# Mutating a minibinder against a tail assembly chaperone

The target is a tail assembly chaperone from Lactiplantibacillus plantarum.

Target sequence: MENLMIDGTTCTPKLNYAFANQVKKELSEKGRDGFDVLVDGLLDEDPDQIVNAYYYALAYFKRSQPSRDKVVEALEDTIFADDDKTNAAYSDIMQSLHADNFLARKLTSFVKGYNKIMDIMQKK

Starting minibinder: GTRRGEIRDGAVQLVFELIDDPETDTVTARSTVRNFDDPSQNVVIEVENIPSDDKEGIFNVLFEGLKVFHRLRKAQ

In silico complex, binder last:
């Protein structure tokens, strides 16, 4: 995941316990865990889930967490300014979720499948 | 030639297949999802004769199967 520049500060996304806790608290729906809402939206190429991933990745700032609107503004200048970057962000976030061992267990089979796609497409 | 990949999680299997046709410079892409506990959920997603340089078209067929696999796995 890319760093965001918000109000002159470089904000590094962290997919840690603070991320997972805020996703669960704020993104959960009736019958759907917030993590599943996020992942399903990323798979369906819902750009709101790019915003949510970056916003909740700054949850470790606690009271200093940038607002969702500030995250949107930063993304509009970077990822959303380029269609190729936007399209790549869905898989980039999914791979970043897998790289964190706390969250990786929910995505192990998905990431194995994604890596298998990349492997067989590269072999010729 | 055929390039093949497979993953499984519990009763749900996903098989990827890329079948090259060098005479036409095309690829047939197939994703097969099987739920051995409920075969009525089995899905085959296949597109024939994709140009070999259409990497996005090939990827999309395989990725659709991965999405189906992920959703069925969650229902276990």
């Amino acid at each position: 995941m890319e760093n965001l520049m918000i109000d002159g500060t470089t904000c590094t996304p962290k997919l840690n316990y603070a991320f997972a806790n805020q996703v669960k608290k704020e993104l959960s729906e009736k019958g759907r865990d917030g993590f599943d809402v996020l992942v399903d939206g990323l798979l369906d190429e819902d750009p709101d889930q790019i915003v949510n991933a970056y916003y909740y990745a700054l949850a470790y700032f606690k009271r200093s967490q940038p607002s969702r609107d500030k995250v949107v503004e930063a993304l509009e200048d970077t990822i959303f300014a380029d269609d190729d970057k936007t399209n790549a962000a869905y898989s980039d976030i999914m791979q970043s979720l897998h790289a964190d061992n706390f969250l990786a267990r929910k995505l192990t089979s998905f990431v194995k499948g994604y890596n298998k796609i990349m492997d067989i497409m590269q072999k010729k | 030639g055929t390039r093949r990949g497979e993953i499984r999680d519990g009763a749900v299997q996903l098989v990827f297949e890329l079948i090259d046709d060098p005479e036409t410079d095309t690829v047939t892409a197939r994703s097969t999802v099987r739920n051995f506990d409920d075969p009525s959920q089995n899905v085959v997603i296949e597109v024939e004769n994709i140009p070999s340089d259409d990497k996005e078209g090939i990827f999309n067929v395989l990725f659709e199967g991965l999405k189906v696999f992920h959703r069925l796995r969650k229902a276990q």

All structures and binding effects here are computed predictions, with nothing measured experimentally.

## Step 1: L66->V

L66, in the binder's helix, rests against target residues F110, G113, Y114 and I117. With valine there, computed binding goes down. No reliable pose emerges, but the shorter, branched side chain probably reaches this hydrophobic patch less well and suits a helix less. The starting design remains the running best.

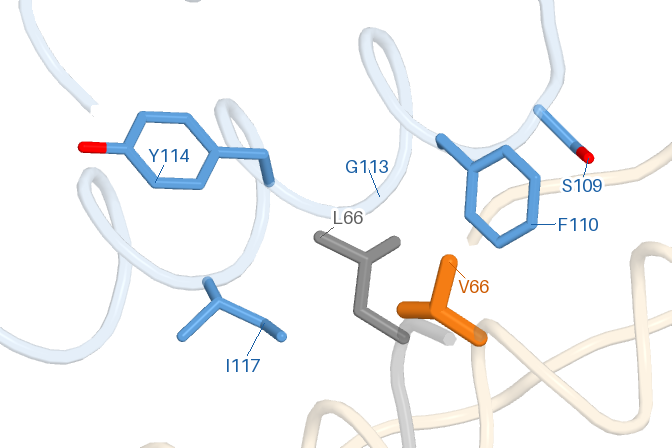
L66->V, with the old side chain in gray, the new one in orange, and target residues including F110, Y114 and I117 in blue. Throughout, dashed lines are the polar contacts of just the one model drawn; some don't hold up in repeat predictions, and the text doesn't count them.

## Step 2: K55->E and K67->L

Two binder lysines change together: K55, which touches target M121, and K67, which touches target L43. Predicted affinity holds about level, so neither mutation is kept. E55 only grazes M121, while L67 meets target S91, M94 and F110. New contacts may offset lost ones, but the two effects cannot be separated.

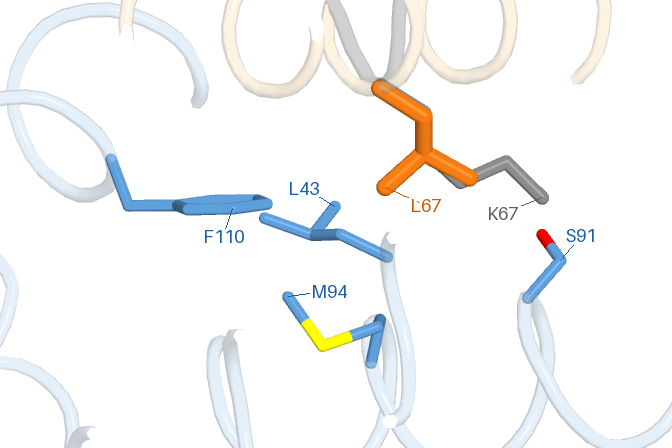
K67->L with target L43, S91, M94 and F110, the old binder overlaid on the new pose.

## Step 3: E56->K

The binder's helical E56 has no consistent contact with the target. Reversing its charge leaves the modelled interaction about as strong, and glutamate stays. K56 merely brushes target Q95. Elsewhere, binder N60 gains a hydrogen bond to target S91 while binder F63 and L66 leave target F110, perhaps an even trade.

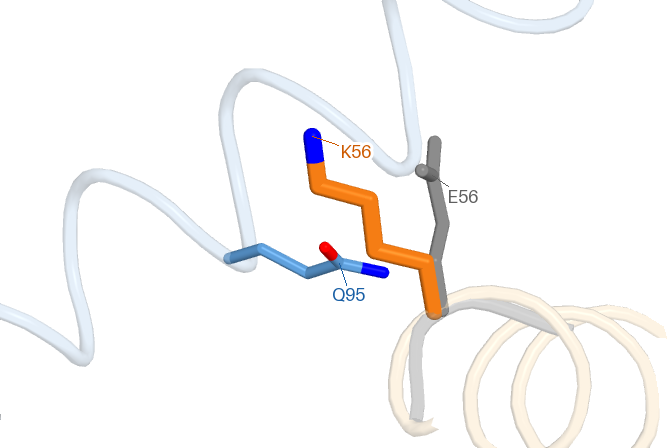
E56->K near target Q95, the old binder overlaid on the new pose.

## Step 4: D9->S

In the binder's first strand, D9 hydrogen-bonds to target S109. Serine brings no clear predicted gain or loss and is not retained. The bond disappears and only a faint contact remains, suggesting that it contributes little.

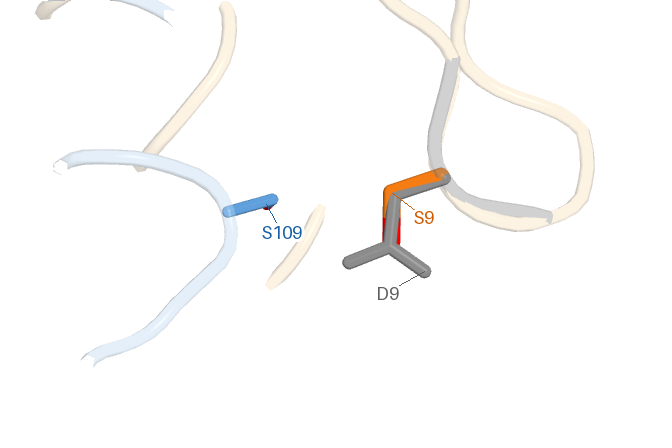
D9->S beside target S109, the old binder overlaid on the new pose.

## Step 5: D9->E and L18->M

This step lengthens binder D9, the partner of target S109, and replaces L18, a second-strand residue lying against target I120 and M121. Computed binding hardly moves, and the running best stands. Both new residues keep their predecessors' contacts, as seems reasonable for swaps that preserve chemical character.

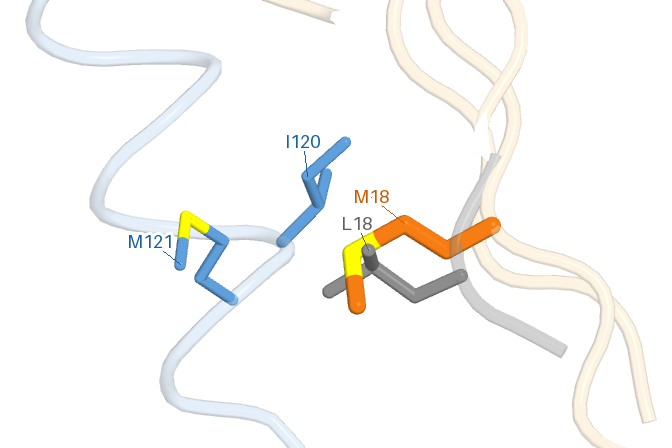
L18->M against target I120 and M121.

## Step 6: R4->Q and F16->Y

On the binder's strands, R4 skims target I120, while F16 covers target G113, K116, I117 and I120. Predicted affinity is essentially unchanged, so both mutations are dropped. Q4 remains peripheral. Y16 keeps the ring's contacts and adds a hydrogen bond to the G113 backbone, which may only repay the cost of taking its hydroxyl out of water.

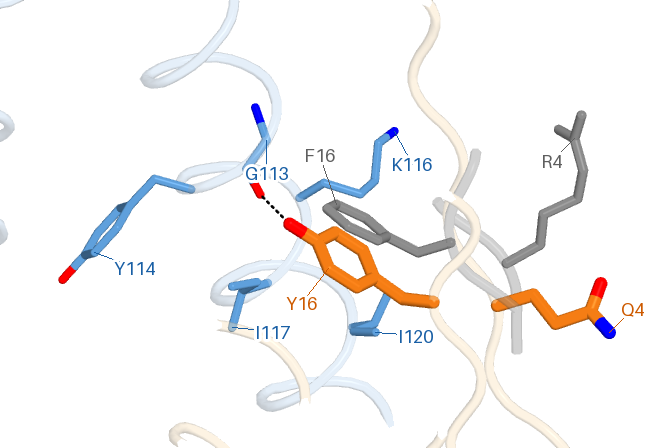
F16->Y and R4->Q with target G113, Y114, K116, I117 and I120.

## Step 7: K55->R

Binder K55, which leans on target M121, becomes arginine. The modelled interaction is neither clearly stronger nor weaker, and lysine stays. R55 also meets M121, so one long, positive side chain apparently serves as well as the other.

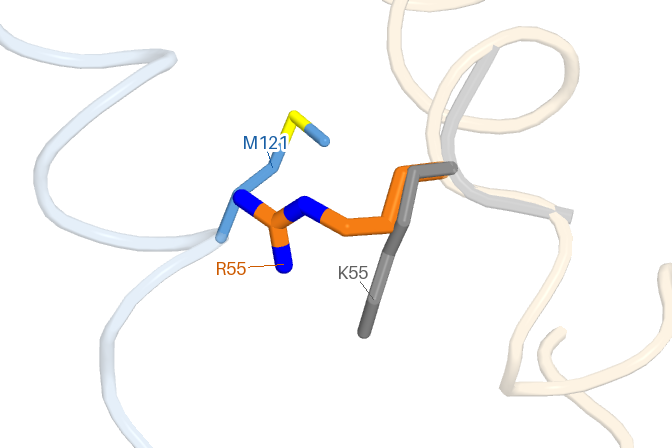
K55->R beside target M121, the old binder overlaid on the new pose.

## Step 8: K67->Q and H70->I

Binder K67 and H70 both contact target L43, and H70 also reaches target F110. Replacing them gives a predicted loss, and the pair is discarded. The variant cannot be placed with confidence. Lysine and histidine may better suit the target's nearby acidic D40 and D44, though neither mutation can be blamed individually.

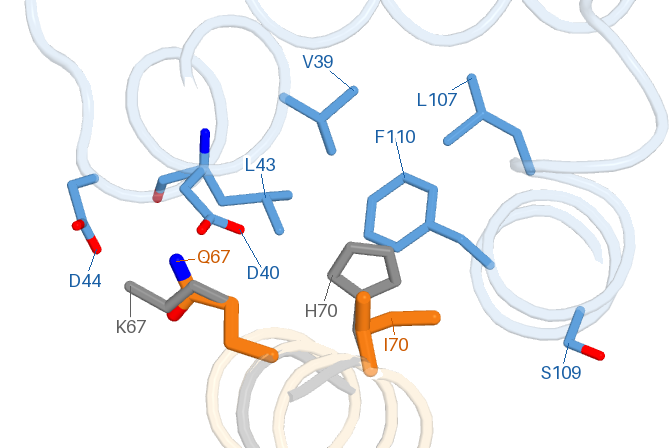
H70->I and K67->Q overlaid on the earlier pose, with target residues including D40, L43, D44 and F110.

## Step 9: D9->N

Asparagine removes the charge from binder D9, the hydrogen-bond partner of target S109. Computed binding stays about the same, so the starting design continues. N9 preserves the bond. With serine and glutamate also tolerated, this position seems to accept varied polar residues.

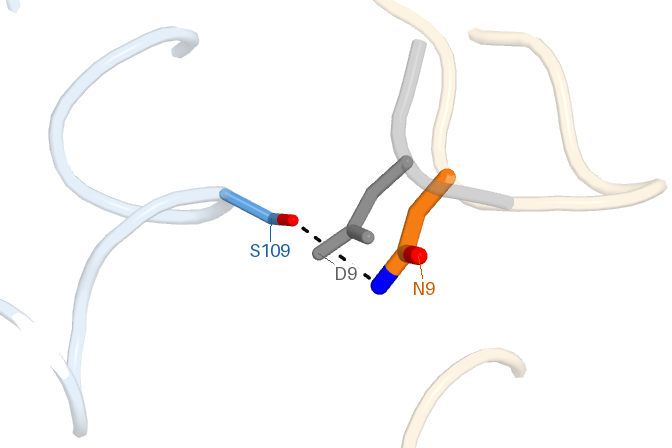
D9->N next to target S109.

## Step 10: L62->E

From the binder's helix, L62 nestles against target I117, I120 and M121. Predicted affinity falls sharply with glutamate, and leucine stays. There is no dependable pose to inspect, but burying a charge among hydrophobic side chains is a likely cause.

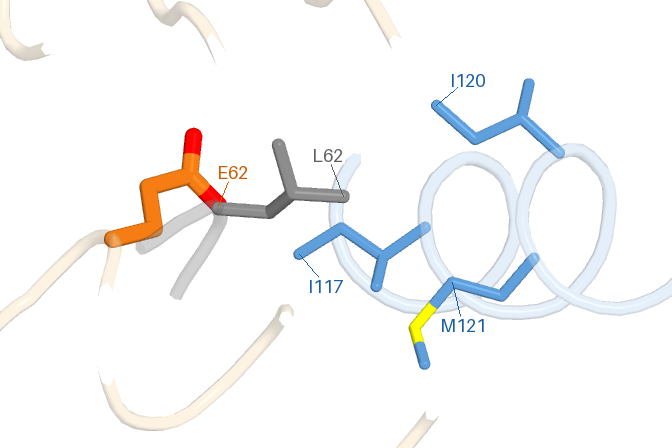
L62->E overlaid on the earlier pose, facing target I117, I120 and M121.

## Step 11: F16->N

Small, polar asparagine replaces binder F16, whose ring spans target G113, K116, I117 and I120. The modelled interaction gets much stronger, making this the running best.

N16 touches only I117, and the binder shifts. Its I7 and L14 now reach I117 and its R3 meets target K124, while its F59 and L62 leave I117 and F59 also leaves target Y114. A bulky ring may have obstructed this arrangement, which would fit tyrosine's lack of effect in step 6.

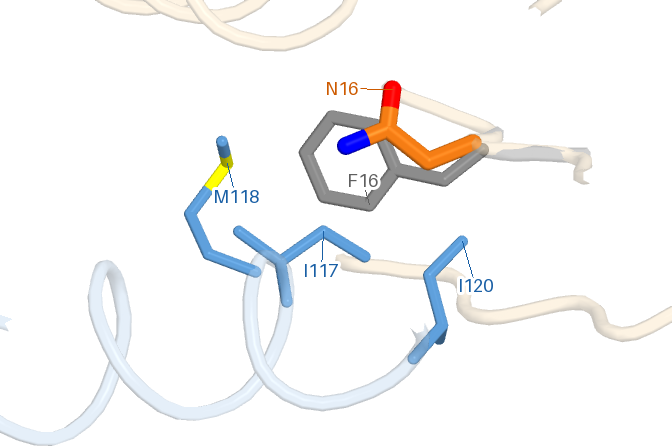
F16->N with target I117, M118 and I120, the old binder overlaid on the new pose.

## Step 12: I7->M

Binder I7, in the first strand, now sits against target I117. Methionine produces a large predicted loss, so the running best is unchanged. The variant's placement is uncertain, leaving no trustworthy contacts to explain the drop.

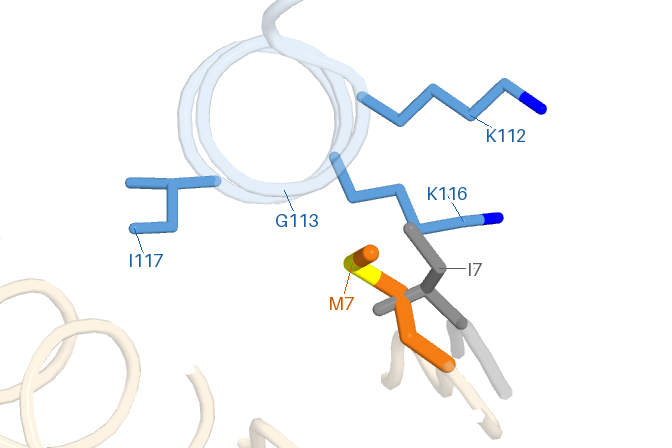
I7->M with target K112, G113, K116 and I117.

## Step 13: I7->M and K55->E

The same mutation of binder I7, beside target I117, comes with a charge reversal at binder K55, now only lightly touching target Q95 and M121. Computed binding goes up, and both mutations join the running best.

M7 extends across target G113, Y114 and I117, plausibly improving the fit, while E55 stays as marginal as the lysine. Only K55->E separates this design from step 12, so it matters alongside M7, although its contacts do not show why. It brought no evident benefit with K67->L in step 2.

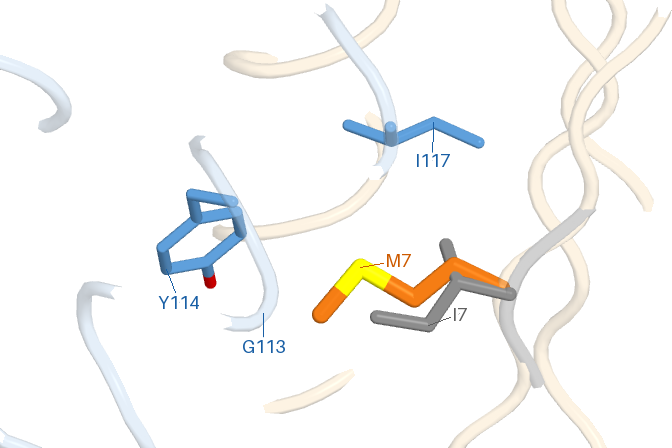
I7->M against target G113, Y114 and I117.

## Step 14: I58->M

I58, in the binder's helix, presses on target M121. With methionine, the modelled interaction becomes far weaker, and isoleucine is retained. M58 scarcely reaches M121. Binder E55 moves against that residue, but binder R3 loses its hydrogen bond to the target's I120 backbone, and binder H70 loses packing against target Y114. Isoleucine's compact, branched shape may help seat the whole binder.

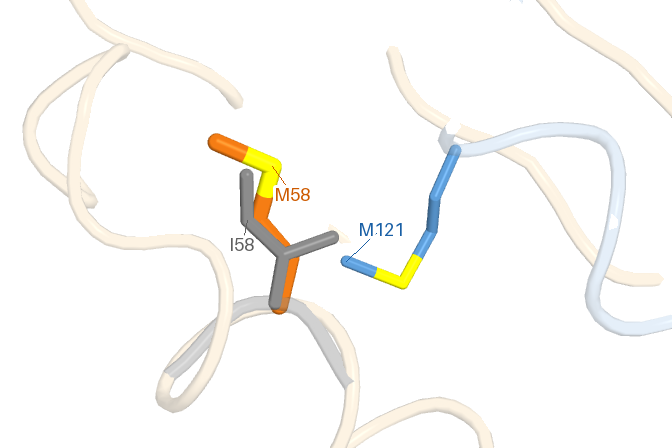
I58->M near target M121.

## Step 15: E56->K

In the current pose, binder E56 makes glancing contact with target Q95. Predicted affinity rises with lysine, giving a new running best. K56 touches Q95 just as faintly, so the contacts offer no explanation. The same mutation was neutral in step 3. One possibility is that a positive charge helps now that the binder's neighboring position 55 is negative.

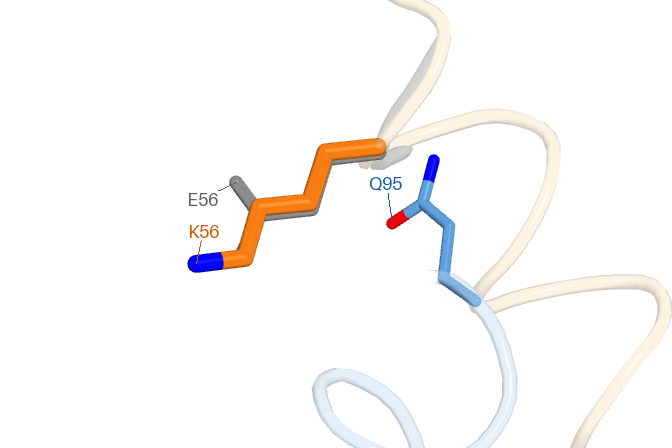
E56->K beside target Q95.

## Step 16: H70->E

Binder H70 now lies among target D40, L43, F110 and Y114, hydrogen-bonding to D40 and Y114. Glutamate sends computed binding steeply down and is rejected. No convincing pose results, but a negative charge would probably repel D40 and sit poorly beside L43 and F110.

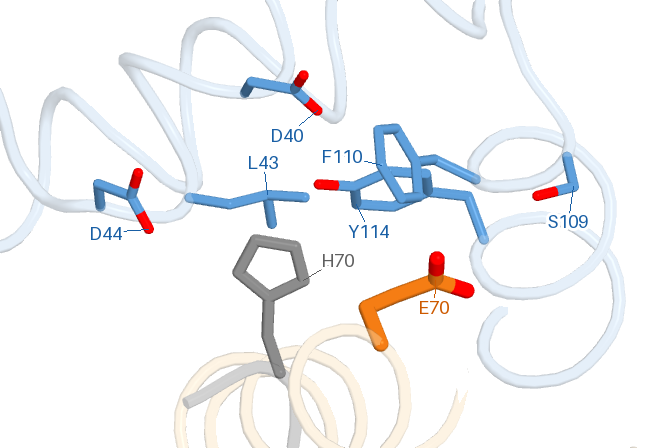
H70->E with target residues including D40, L43, D44, F110 and Y114.

## The final design

The best design overall comes from step 15 and carries I7->M, F16->N, K55->E and E56->K. Its predicted binding is far stronger than the starting design's, and its interface is modelled with confidence.

Final minibinder: GTRRGEMRDGAVQLVNELIDDPETDTVTARSTVRNFDDPSQNVVIEVENIPSDDEKGIFNVLFEGLKVFHRLRKAQ

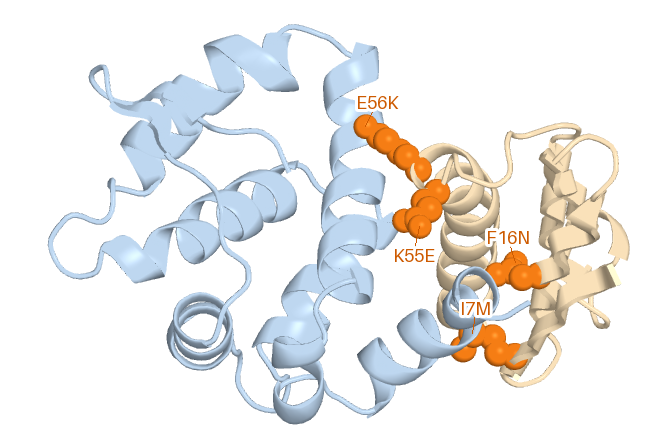
The final complex, with the target in pale blue, the binder in pale orange and the mutated side chains as orange spheres.

## What this target wants from a binder

The predictions favor hydrophobic coverage of the target helix bearing Y114, I117, M118, I120 and M121. The binder's helix supplies I58, F59, L62 and L66, and its strands add M7, L14 and L18. Binder F63 extends the interface to target L43, Y90 and M94. At binder position 16, small, polar asparagine is preferred to an aromatic ring.

Around that core, the models favor polar partners for the target's acidic patch. Binder H70 hydrogen-bonds to target D40 and Y114, binder K67 pairs with target E45, and binder K74 pairs with target D40 and D44. At the other end, binder R3 hydrogen-bonds to the target backbone.

On the binder, the predictions argue against negative charge at 62 or 70, valine at 66, methionine at 58, and combining Q67 with I70. Position 9 tolerates several polar residues, at least in the starting design. Other preferences depend on context: M7 is favored together with E55, and K56 gives a predicted gain only in the later design.